Side-chain changes in a nanobody against a DUF2922 domain-containing protein

The surface covered by this nanobody was made mostly of beta strands, with aromatic and aliphatic side chains lying among charged ones. It belonged to a DUF2922 domain-containing protein from Bacillaceae, of which the sequence below may be a single domain. All structures were computed rather than measured, so every effect on binding is a prediction.

Target sequence: MSKYKINYFFEKEFSVSRPIEVESISEAIQDAKDQEGMIEFTGDDGVFYRFDTKDIKLVTITEA

Starting nanobody: QVQLQESGGGLVQAGGSLRLSCAASGRGASRYNMAWFRQTPGKEREFVAAINWSVSMELYADSVKGRLTISRGNAKNTVSLQMNVLKPDDTAVYYCAAMDGFDIKAPDYWGQGTQVTVSS

The two are predicted to dock like this:
């Protein structure tokens, strides 16, 4: 398992990062592509985030 | 310059519900994102929930997710906190806060607080 972050960017320079552990970057990419509707997760800061995929402007994936 | 007024606190039995409201007024009030914090005696204020007006993003402390819901209120510059399945551990003074951006560690303005007491 490797650690990645899926980074979600929004209008007005907002961004949040979702930590994920998967076997490869290909699995992280697929996870990001499969998400529809509302996204919910707890970040590394211990905060639970809830937002709509329709509000996302850009998604990047980086190594953690 | 921004004034915050909470309402809706009170005494409720465990398992019950309450709805808190907070209205923001003053110059520039509409530019601030709004949040709820709570405090029990002898502890620091803890984050409960926040809402970002621009992107309809909701933030919650992990301990309250699924039970407490932040939403826009009916009036301009108003937020609500719907509190369901209340537990005695939810007893606290609940504070409304306003913040520039989404920095929940450093709110710019605070309300005076409203007491919520959950009896067993």
């Amino acid at each position: 398992m490797s650690k990645y972050k899926i980074n979600y960017f929004f209008e007005k320079e907002f961004s949040v990062s979702r930590p994920i552990e998967v076997e490869s970057i290909s699995e992280a990419i697929q996870d990001a592509k499969d998400q529809e509707g509302m996204i919910e997760f707890t970040g590394d800061d211990g905060v639970f985030y809830r937002f709509d995929t329709k509000d996302i402007k850009l998604v990047t994936i980086t190594e953690a | 310059q921004v004034q915050l007024q909470e309402s809706g606190g009170g005494l409720v039995q465990a398992g019950g519900s309450l709805r808190l409201s907070c209205a923001a007024s003053g110059r520039g009030a509409s530019r601030y994102n709004m949040a709820w914090f709570r405090q029990t005696p002898g502890k620091e204020r803890e984050f409960v929930a926040a809402i970002n007006w621009s992107v309809s993003m909701e933030l919650y402390a992990d301990s309250v997710k699924g039970r407490l819901t932040i939403s826009r209120g009916n009036a301009k510059n108003t937020v609500s906190l719907q509190m369901n399945v209340l537990k005695p551990d939810d007893t606290a003074v609940y504070y409304c806060a306003a913040m520039d951006g989404f920095d929940i560690k450093a709110p710019d303005y605070w309300g005076q607080g409203t007491q919520v007491t959950v009896s067993s």

Numbering is sequential along each chain and follows no antibody scheme. In the starting model, the binder's Glu58 in CDR2 and Tyr60 in the framework made backbone hydrogen bonds with target Arg50 and Phe48, respectively. Binder Met57 lay against target Phe10, Val16 and Phe51, while Phe102 in CDR3 met target Phe14. Each variant was built from the best design so far, called the parent, and compared with it.

Alanine in place of Trp53 in CDR2 was predicted to enhance affinity for the target. Neither side chain kept a lasting contact, but binder Ser56 gained hydrogen bonds to target Asp52 and Asp55, while binder Val55 left target Phe10. Removing the bulky ring may have let the loop settle differently. Ala53 was carried forward.

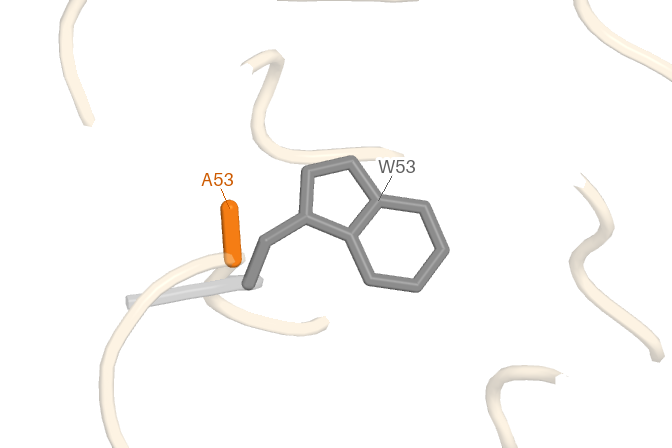
Alanine in place of Trp53, with the old side chain gray and the new one orange; target residues, blue in close-ups, are too distant to appear here. Only one of the repeated predictions is pictured each time, with dashes for its possible hydrogen bonds; the text goes by what most predictions agree on, which may be fewer bonds.

With threonine in place of Ser56 and isoleucine in place of Leu59, predicted affinity fell sharply. In the parent's CDR2, Ser56 bonded to target Asp52 and Asp55, and Leu59 rested on target Val47 and Tyr49. The variant could not be placed reliably on the target, so there were no new contacts to explain the loss.

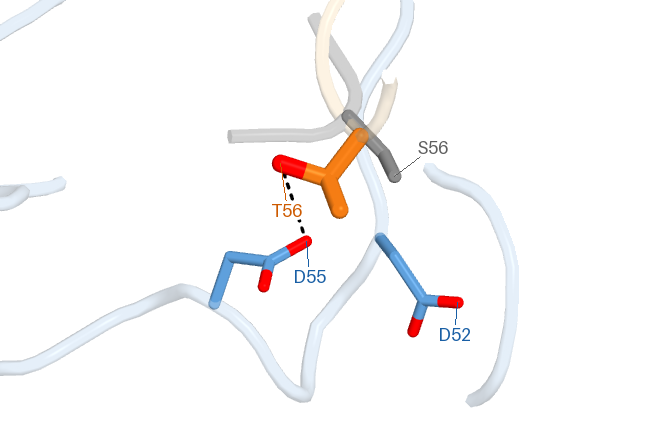
Threonine in place of Ser56, with target Asp52 and Asp55.

Arginine in place of Asn52, together with threonine in place of Ser56, was about binding-neutral in the model. The longer arginine lay against target Phe14, which asparagine had only grazed, and binder Phe102 reached target Lys12. Thr56 kept the hydrogen bond to target Asp55 but lost the backbone pairing with Asp52. Gains and losses may have cancelled, and the parent was retained.

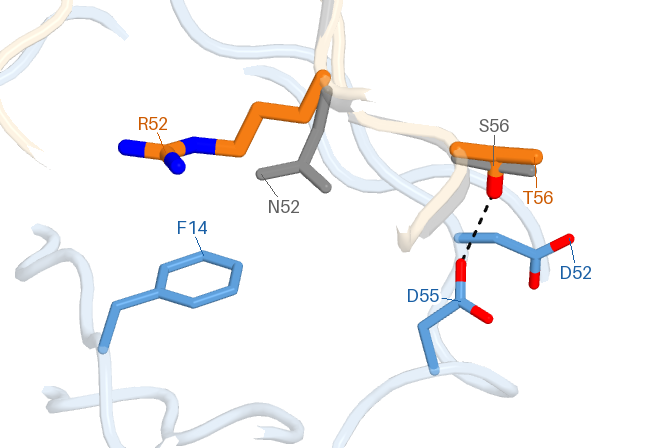
Arginine in place of Asn52 and threonine in place of Ser56, with target Phe14, Asp52 and Asp55.

Asparagine in place of Ser56 was expected to make the nanobody a looser binder than the parent. The hydrogen bond to target Asp55 survived, but the backbone pairing with target Asp52 disappeared, which probably accounted for the cost. A side-chain change can thus disturb a bond made by the main chain.

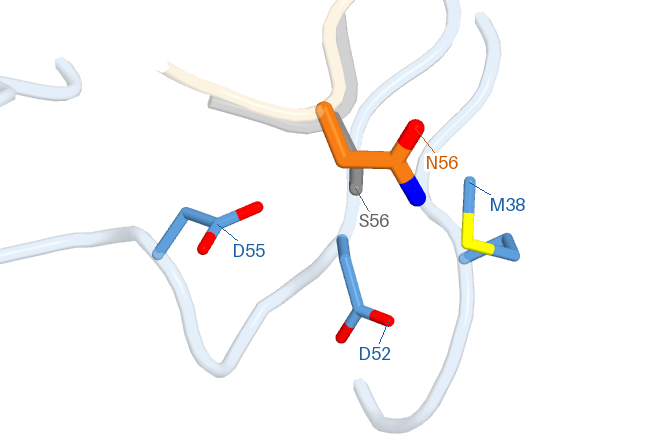
Asparagine in place of Ser56, with target Met38, Asp52 and Asp55.

Isoleucine in place of Ser56 and valine in place of Ile104 produced much looser predicted binding. The parent's serine had bonded to target Asp52 and Asp55, whereas Ile104 in CDR3 only brushed target Val47. A branched hydrocarbon may be a poor neighbour for aspartates, but no dependable complex emerged and neither change could be singled out.

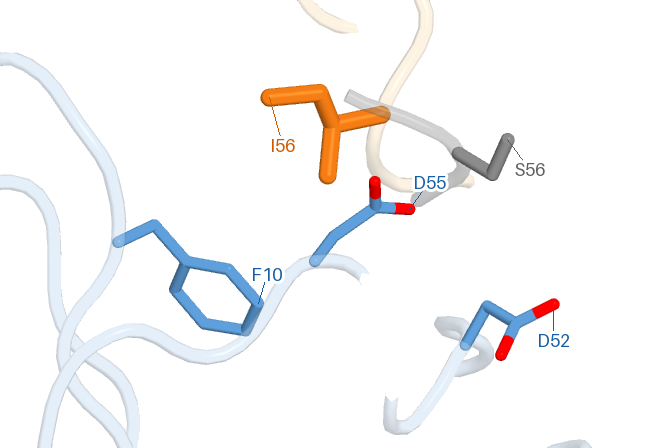
Isoleucine in place of Ser56, with target Phe10, Asp52 and Asp55.

Taken alone, leucine in place of Val55 was predicted to bind much less tightly than the parent. Valine had touched target Phe14 and Asp55, whereas leucine found no stable partner, and binder Ser56 lost its bond to Asp55. The longer side chain apparently did not fit CDR2 as it was arranged in this parent.

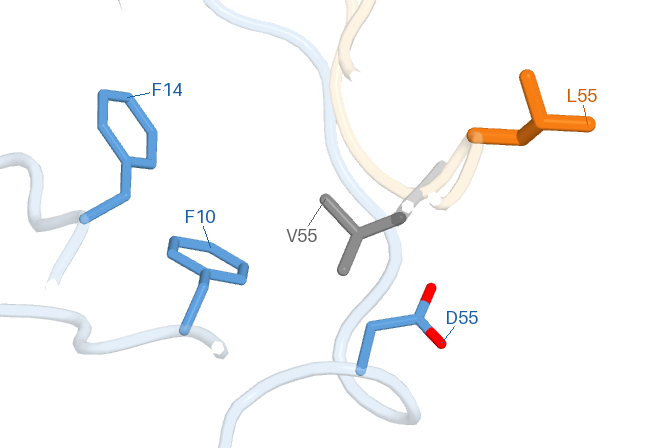
Leucine in place of Val55, with target Phe10, Phe14 and Asp55.

Aspartate in place of Asn52 and tyrosine in place of Glu58 were predicted to reduce affinity greatly. Binder residue 52 lost its faint contact with target Phe14. Tyr58 kept the packing and backbone bond with target Arg50 but, being uncharged, could not keep the salt bridge. Binder Val55 also left target Asp55, and Ser56 lost its bonds to target Asp52 and Asp55, suggesting a wider disturbance of CDR2.

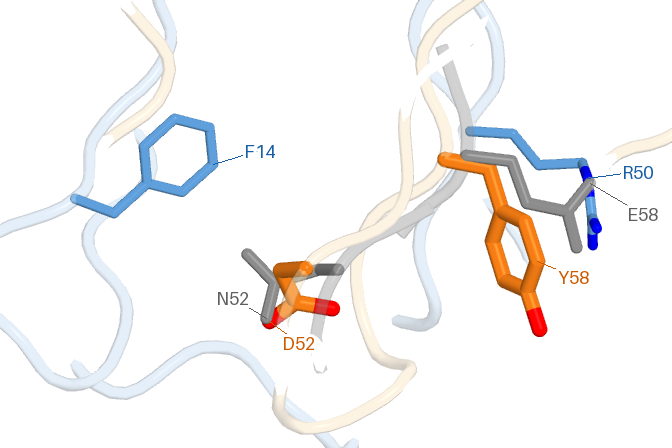
Aspartate in place of Asn52 and tyrosine in place of Glu58, with target Phe14 and Arg50.

When the binder carried valine in place of Met57 and tyrosine in place of Glu58, modelled affinity fell. The shorter valine still met target Phe10, Phe14 and Phe51 but no longer reached Val16. The salt bridge to target Arg50 was again missing, as were the hydrogen bonds of binder Ser56. Either change could have contributed.

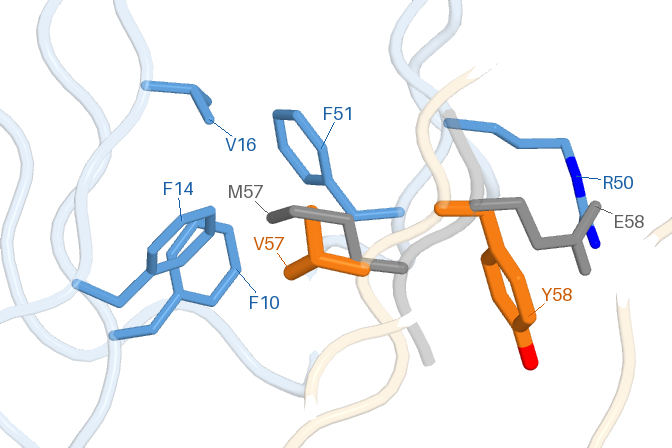
Valine in place of Met57 and tyrosine in place of Glu58, with target Phe10, Phe14, Val16, Arg50 and Phe51.

Serine in place of Ile104 was a predicted loss for binding. The small polar side chain gave up a glancing contact between CDR3 and target Val47. Some hydrophobic cover may have gone with it, though so faint a contact explained little.

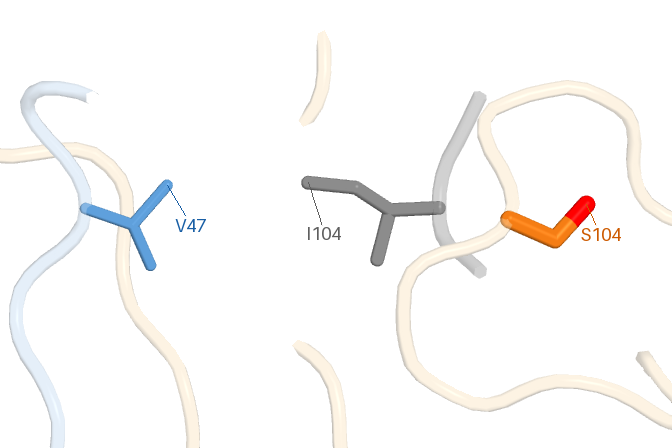
Serine in place of Ile104, with target Val47.

Glutamate in place of Met57 was expected to make the nanobody a far looser binder. Methionine had nestled among target Phe10, Phe14, Val16 and Phe51, and the variant had no trustworthy bound arrangement. The likely reason was the cost of stripping water from a carboxylate to bury it among nonpolar groups.

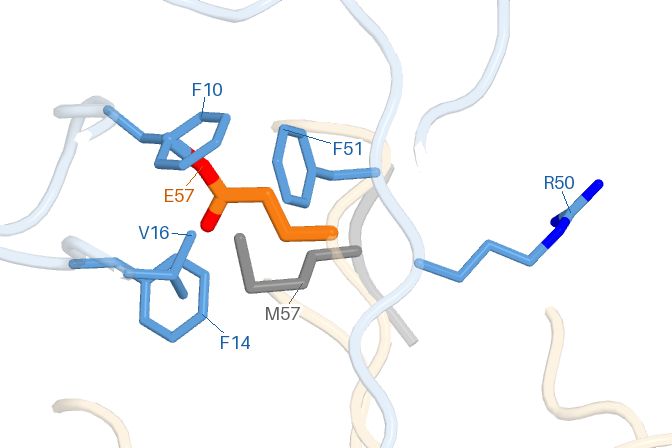
Glutamate in place of Met57, with target Phe10, Phe14, Val16, Arg50 and Phe51.

Isoleucine in place of Leu59, this time on its own, produced looser computed binding. Both isomers lay against target Val47 and Tyr49, so the contacts did not account for the difference. Branching closer to the backbone may have matched this patch less well.

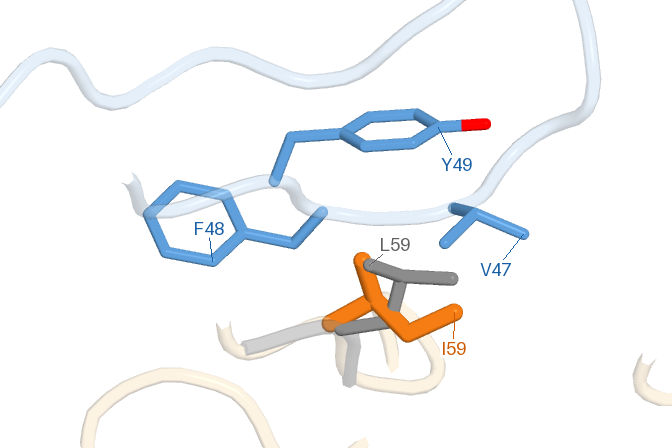
Isoleucine in place of Leu59, with target Val47, Phe48 and Tyr49.

The variant with tryptophan in place of Glu58 was predicted to bind more tightly than the parent. It gave up the salt bridge to target Arg50 but kept the packing and backbone bond there, and also reached target Met38. The broad indole ring, well suited to lying against arginine and methionine, may have outweighed the lost charge pair. In the framework, Asp62 settled against target Thr42 and gained a backbone bond with Gly46. Binder Ser56 exchanged its backbone bond to target Asp55 for another hydrogen bond to that residue, while binder Val55 and Met57 left target Asp55 and Val16, respectively. Trp58 joined Ala53 in the parent.

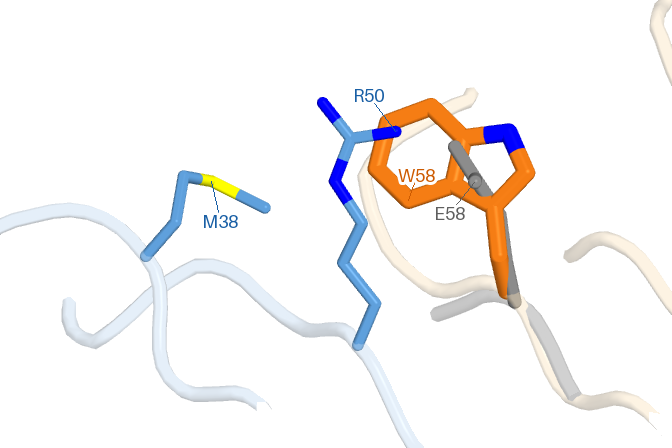
Tryptophan in place of Glu58, with target Met38 and Arg50.

Proline in place of Ser56 and leucine in place of Gly101 were predicted to reduce affinity. Binder Pro56 and Val55 both leaned on target Asp55, but the serine's hydrogen bonds to target Asp52 and Asp55 were gone, plausibly because proline has neither a backbone NH nor a hydroxyl. In CDR3, Leu101 lost glycine's light touch on target Lys12.

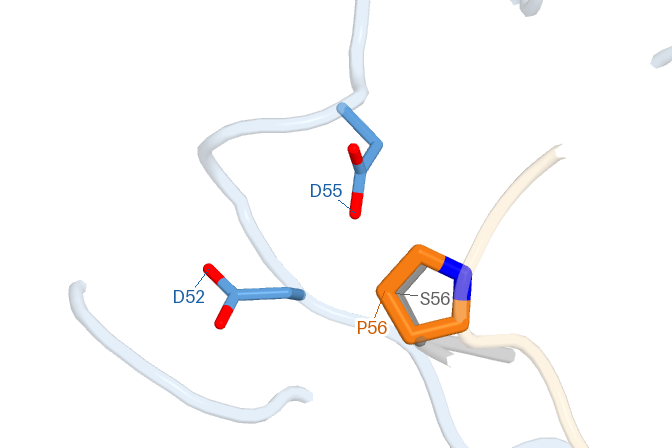
Proline in place of Ser56, with target Asp52 and Asp55.

With leucine in place of Val55 and asparagine in place of Ser56, predicted affinity rose. Valine had no lasting contact in this parent, whereas leucine lay against target Phe10, Glu11 and Asp55. Asn56 kept the backbone pairing with target Asp52, added a further hydrogen bond to it and made a backbone bond to Asp55. Binder Ser54 also gained a hydrogen bond to target Glu11. Each change had been unfavourable alone in the Glu58 parent, so the benefit presumably depended on their pairing, on Trp58, or on both. The pair was carried forward.

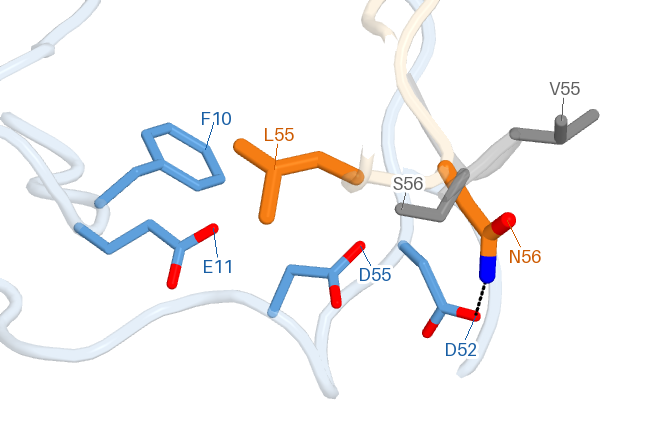
Leucine in place of Val55 and asparagine in place of Ser56, with target Phe10, Glu11, Asp52 and Asp55.

Proline in place of Gly101, together with leucine in place of Phe102, was a computed gain for binding. Leucine took over the contact with target Phe14, proline had no steady partner, and binder Asn56 lost its extra bond to target Asp52. These contacts did not explain the gain, although proline may have stiffened CDR3. Both changes entered the parent.

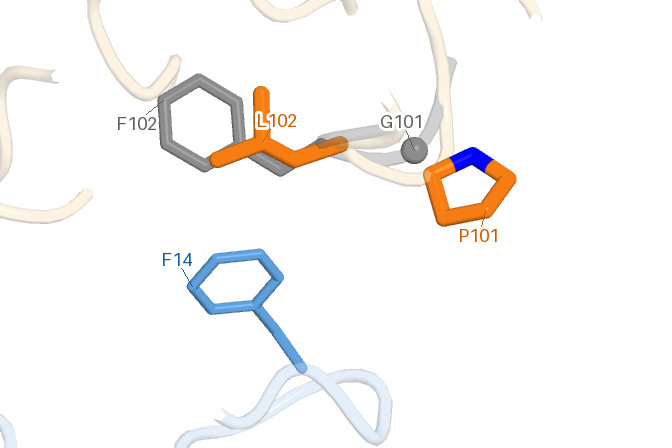
Proline in place of Gly101 and leucine in place of Phe102, with target Phe14.

Glutamine in place of Leu102 was expected to make the nanobody a much looser binder. Glutamine still reached target Phe14, but its polar amide was probably a poorer partner for the ring. The effect also spread to CDR2, where Ser54 and Leu55 both lost hold of target Glu11.

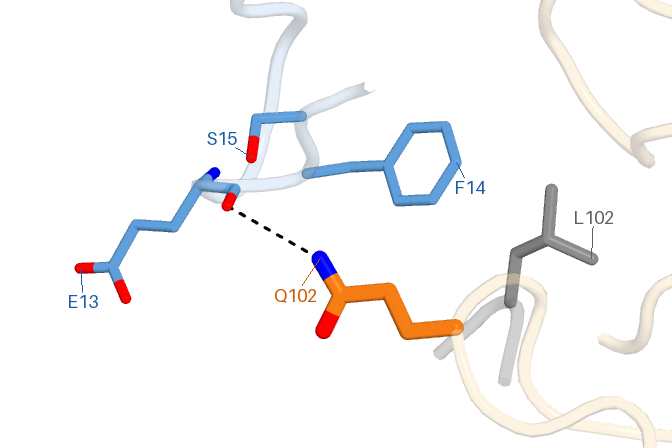
Glutamine in place of Leu102, with target Glu13, Phe14 and Ser15.

Glycine in place of Asn56 and isoleucine in place of Met57 produced far looser modelled binding. Glycine kept the backbone pairing with target Asp52 but lost the bond to Asp55, and isoleucine met target Phe10 and Phe14 without reaching Phe51. Binder Leu55 shifted from target Phe10 and Asp55 to Lys12, and binder Ser54 lost target Glu11. A more flexible loop and a shorter hydrophobic anchor may both have contributed.

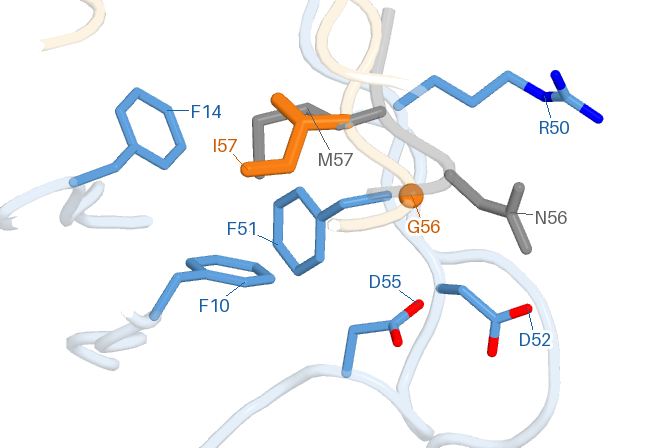
Glycine in place of Asn56 and isoleucine in place of Met57, with target Phe10, Phe14, Arg50, Phe51, Asp52 and Asp55.

The variant with tyrosine in place of Leu55 and serine in place of Leu102 was predicted to bind much less tightly. Tyrosine stayed on target Phe10 and Asp55, but neither it nor binder Ser54 engaged target Glu11. Serine left target Phe14 and only skimmed Lys12. Binder Ile104 moved onto that phenylalanine, apparently without making up for the losses.

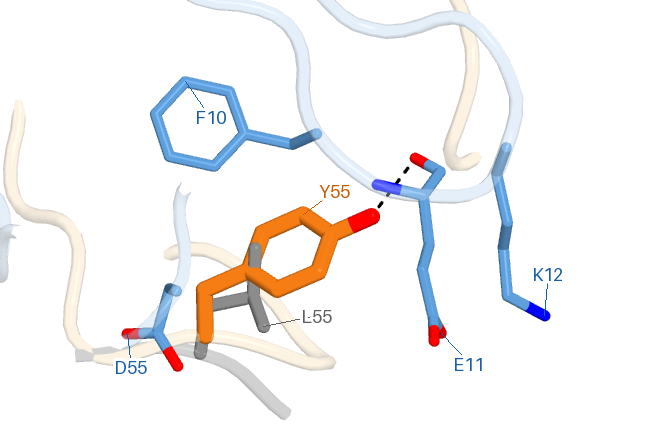
Tyrosine in place of Leu55, with target Phe10, Glu11, Lys12 and Asp55.

Methionine in place of Arg31 and alanine in place of Leu102 were predicted to reduce affinity greatly. The CDR1 change removed a marginal contact with target Lys12. Ala102 still touched target Phe14, though a methyl group would cover less of the ring than leucine did. The effects of the two changes were not separated.

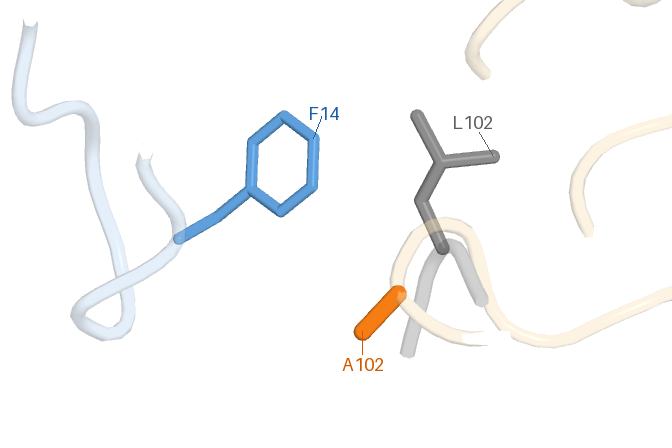
Alanine in place of Leu102, with target Phe14.

The best design overall carried Ala53, Leu55, Asn56, Trp58, Pro101 and Leu102. Its interface was modelled with confidence, and its predicted binding was far better than that of the starting nanobody.

Final nanobody: QVQLQESGGGLVQAGGSLRLSCAASGRGASRYNMAWFRQTPGKEREFVAAINASLNMWLYADSVKGRLTISRGNAKNTVSLQMNVLKPDDTAVYYCAAMDPLDIKAPDYWGQGTQVTVSS

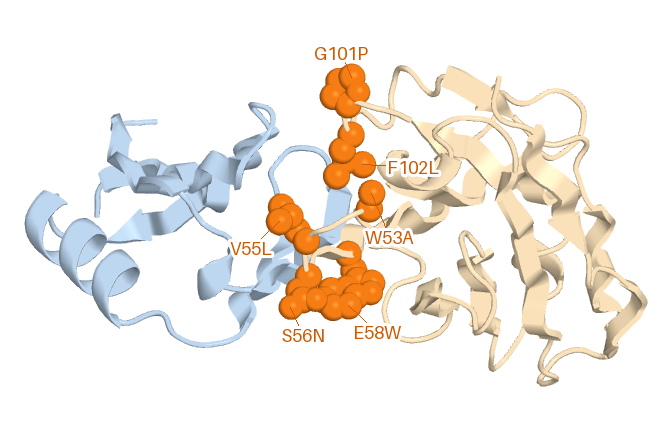
The final complex, with the target pale blue, the binder pale orange and the side chains that differ from the start as orange spheres.

The predictions favoured a binder whose CDR2 and adjoining framework ran along the target's backbone, with binder Asn56, Trp58, Tyr60 and Asp62 bonded to target Asp52, Arg50, Phe48 and Gly46, respectively. Along that stretch they preferred a long, flexible, nonpolar methionine at 57 among target Phe10, Phe14 and Phe51, a broad tryptophan at 58 over target Met38 and Arg50, and leucine at 59 against target Val47 and Tyr49. Leucine at 55 and a polar asparagine at 56 suited the region around target Glu11 and Asp55, but were favoured only as a pair with Trp58 present. Alanine was preferred to tryptophan at 53, and CDR3 did best with leucine at 102 covering target Phe14, next to proline at 101.

The single changes to avoid, by the same predictions, were a negative charge at 57, isoleucine at 59, and polar replacements at 102 or 104. Variants with shorter branched residues at 57, small residues at 102, tyrosine at 55 or 58, or proline, glycine or isoleucine at 56 also fared poorly, although each carried a second change. No variant that lost the backbone pairing with target Asp52 improved on its parent.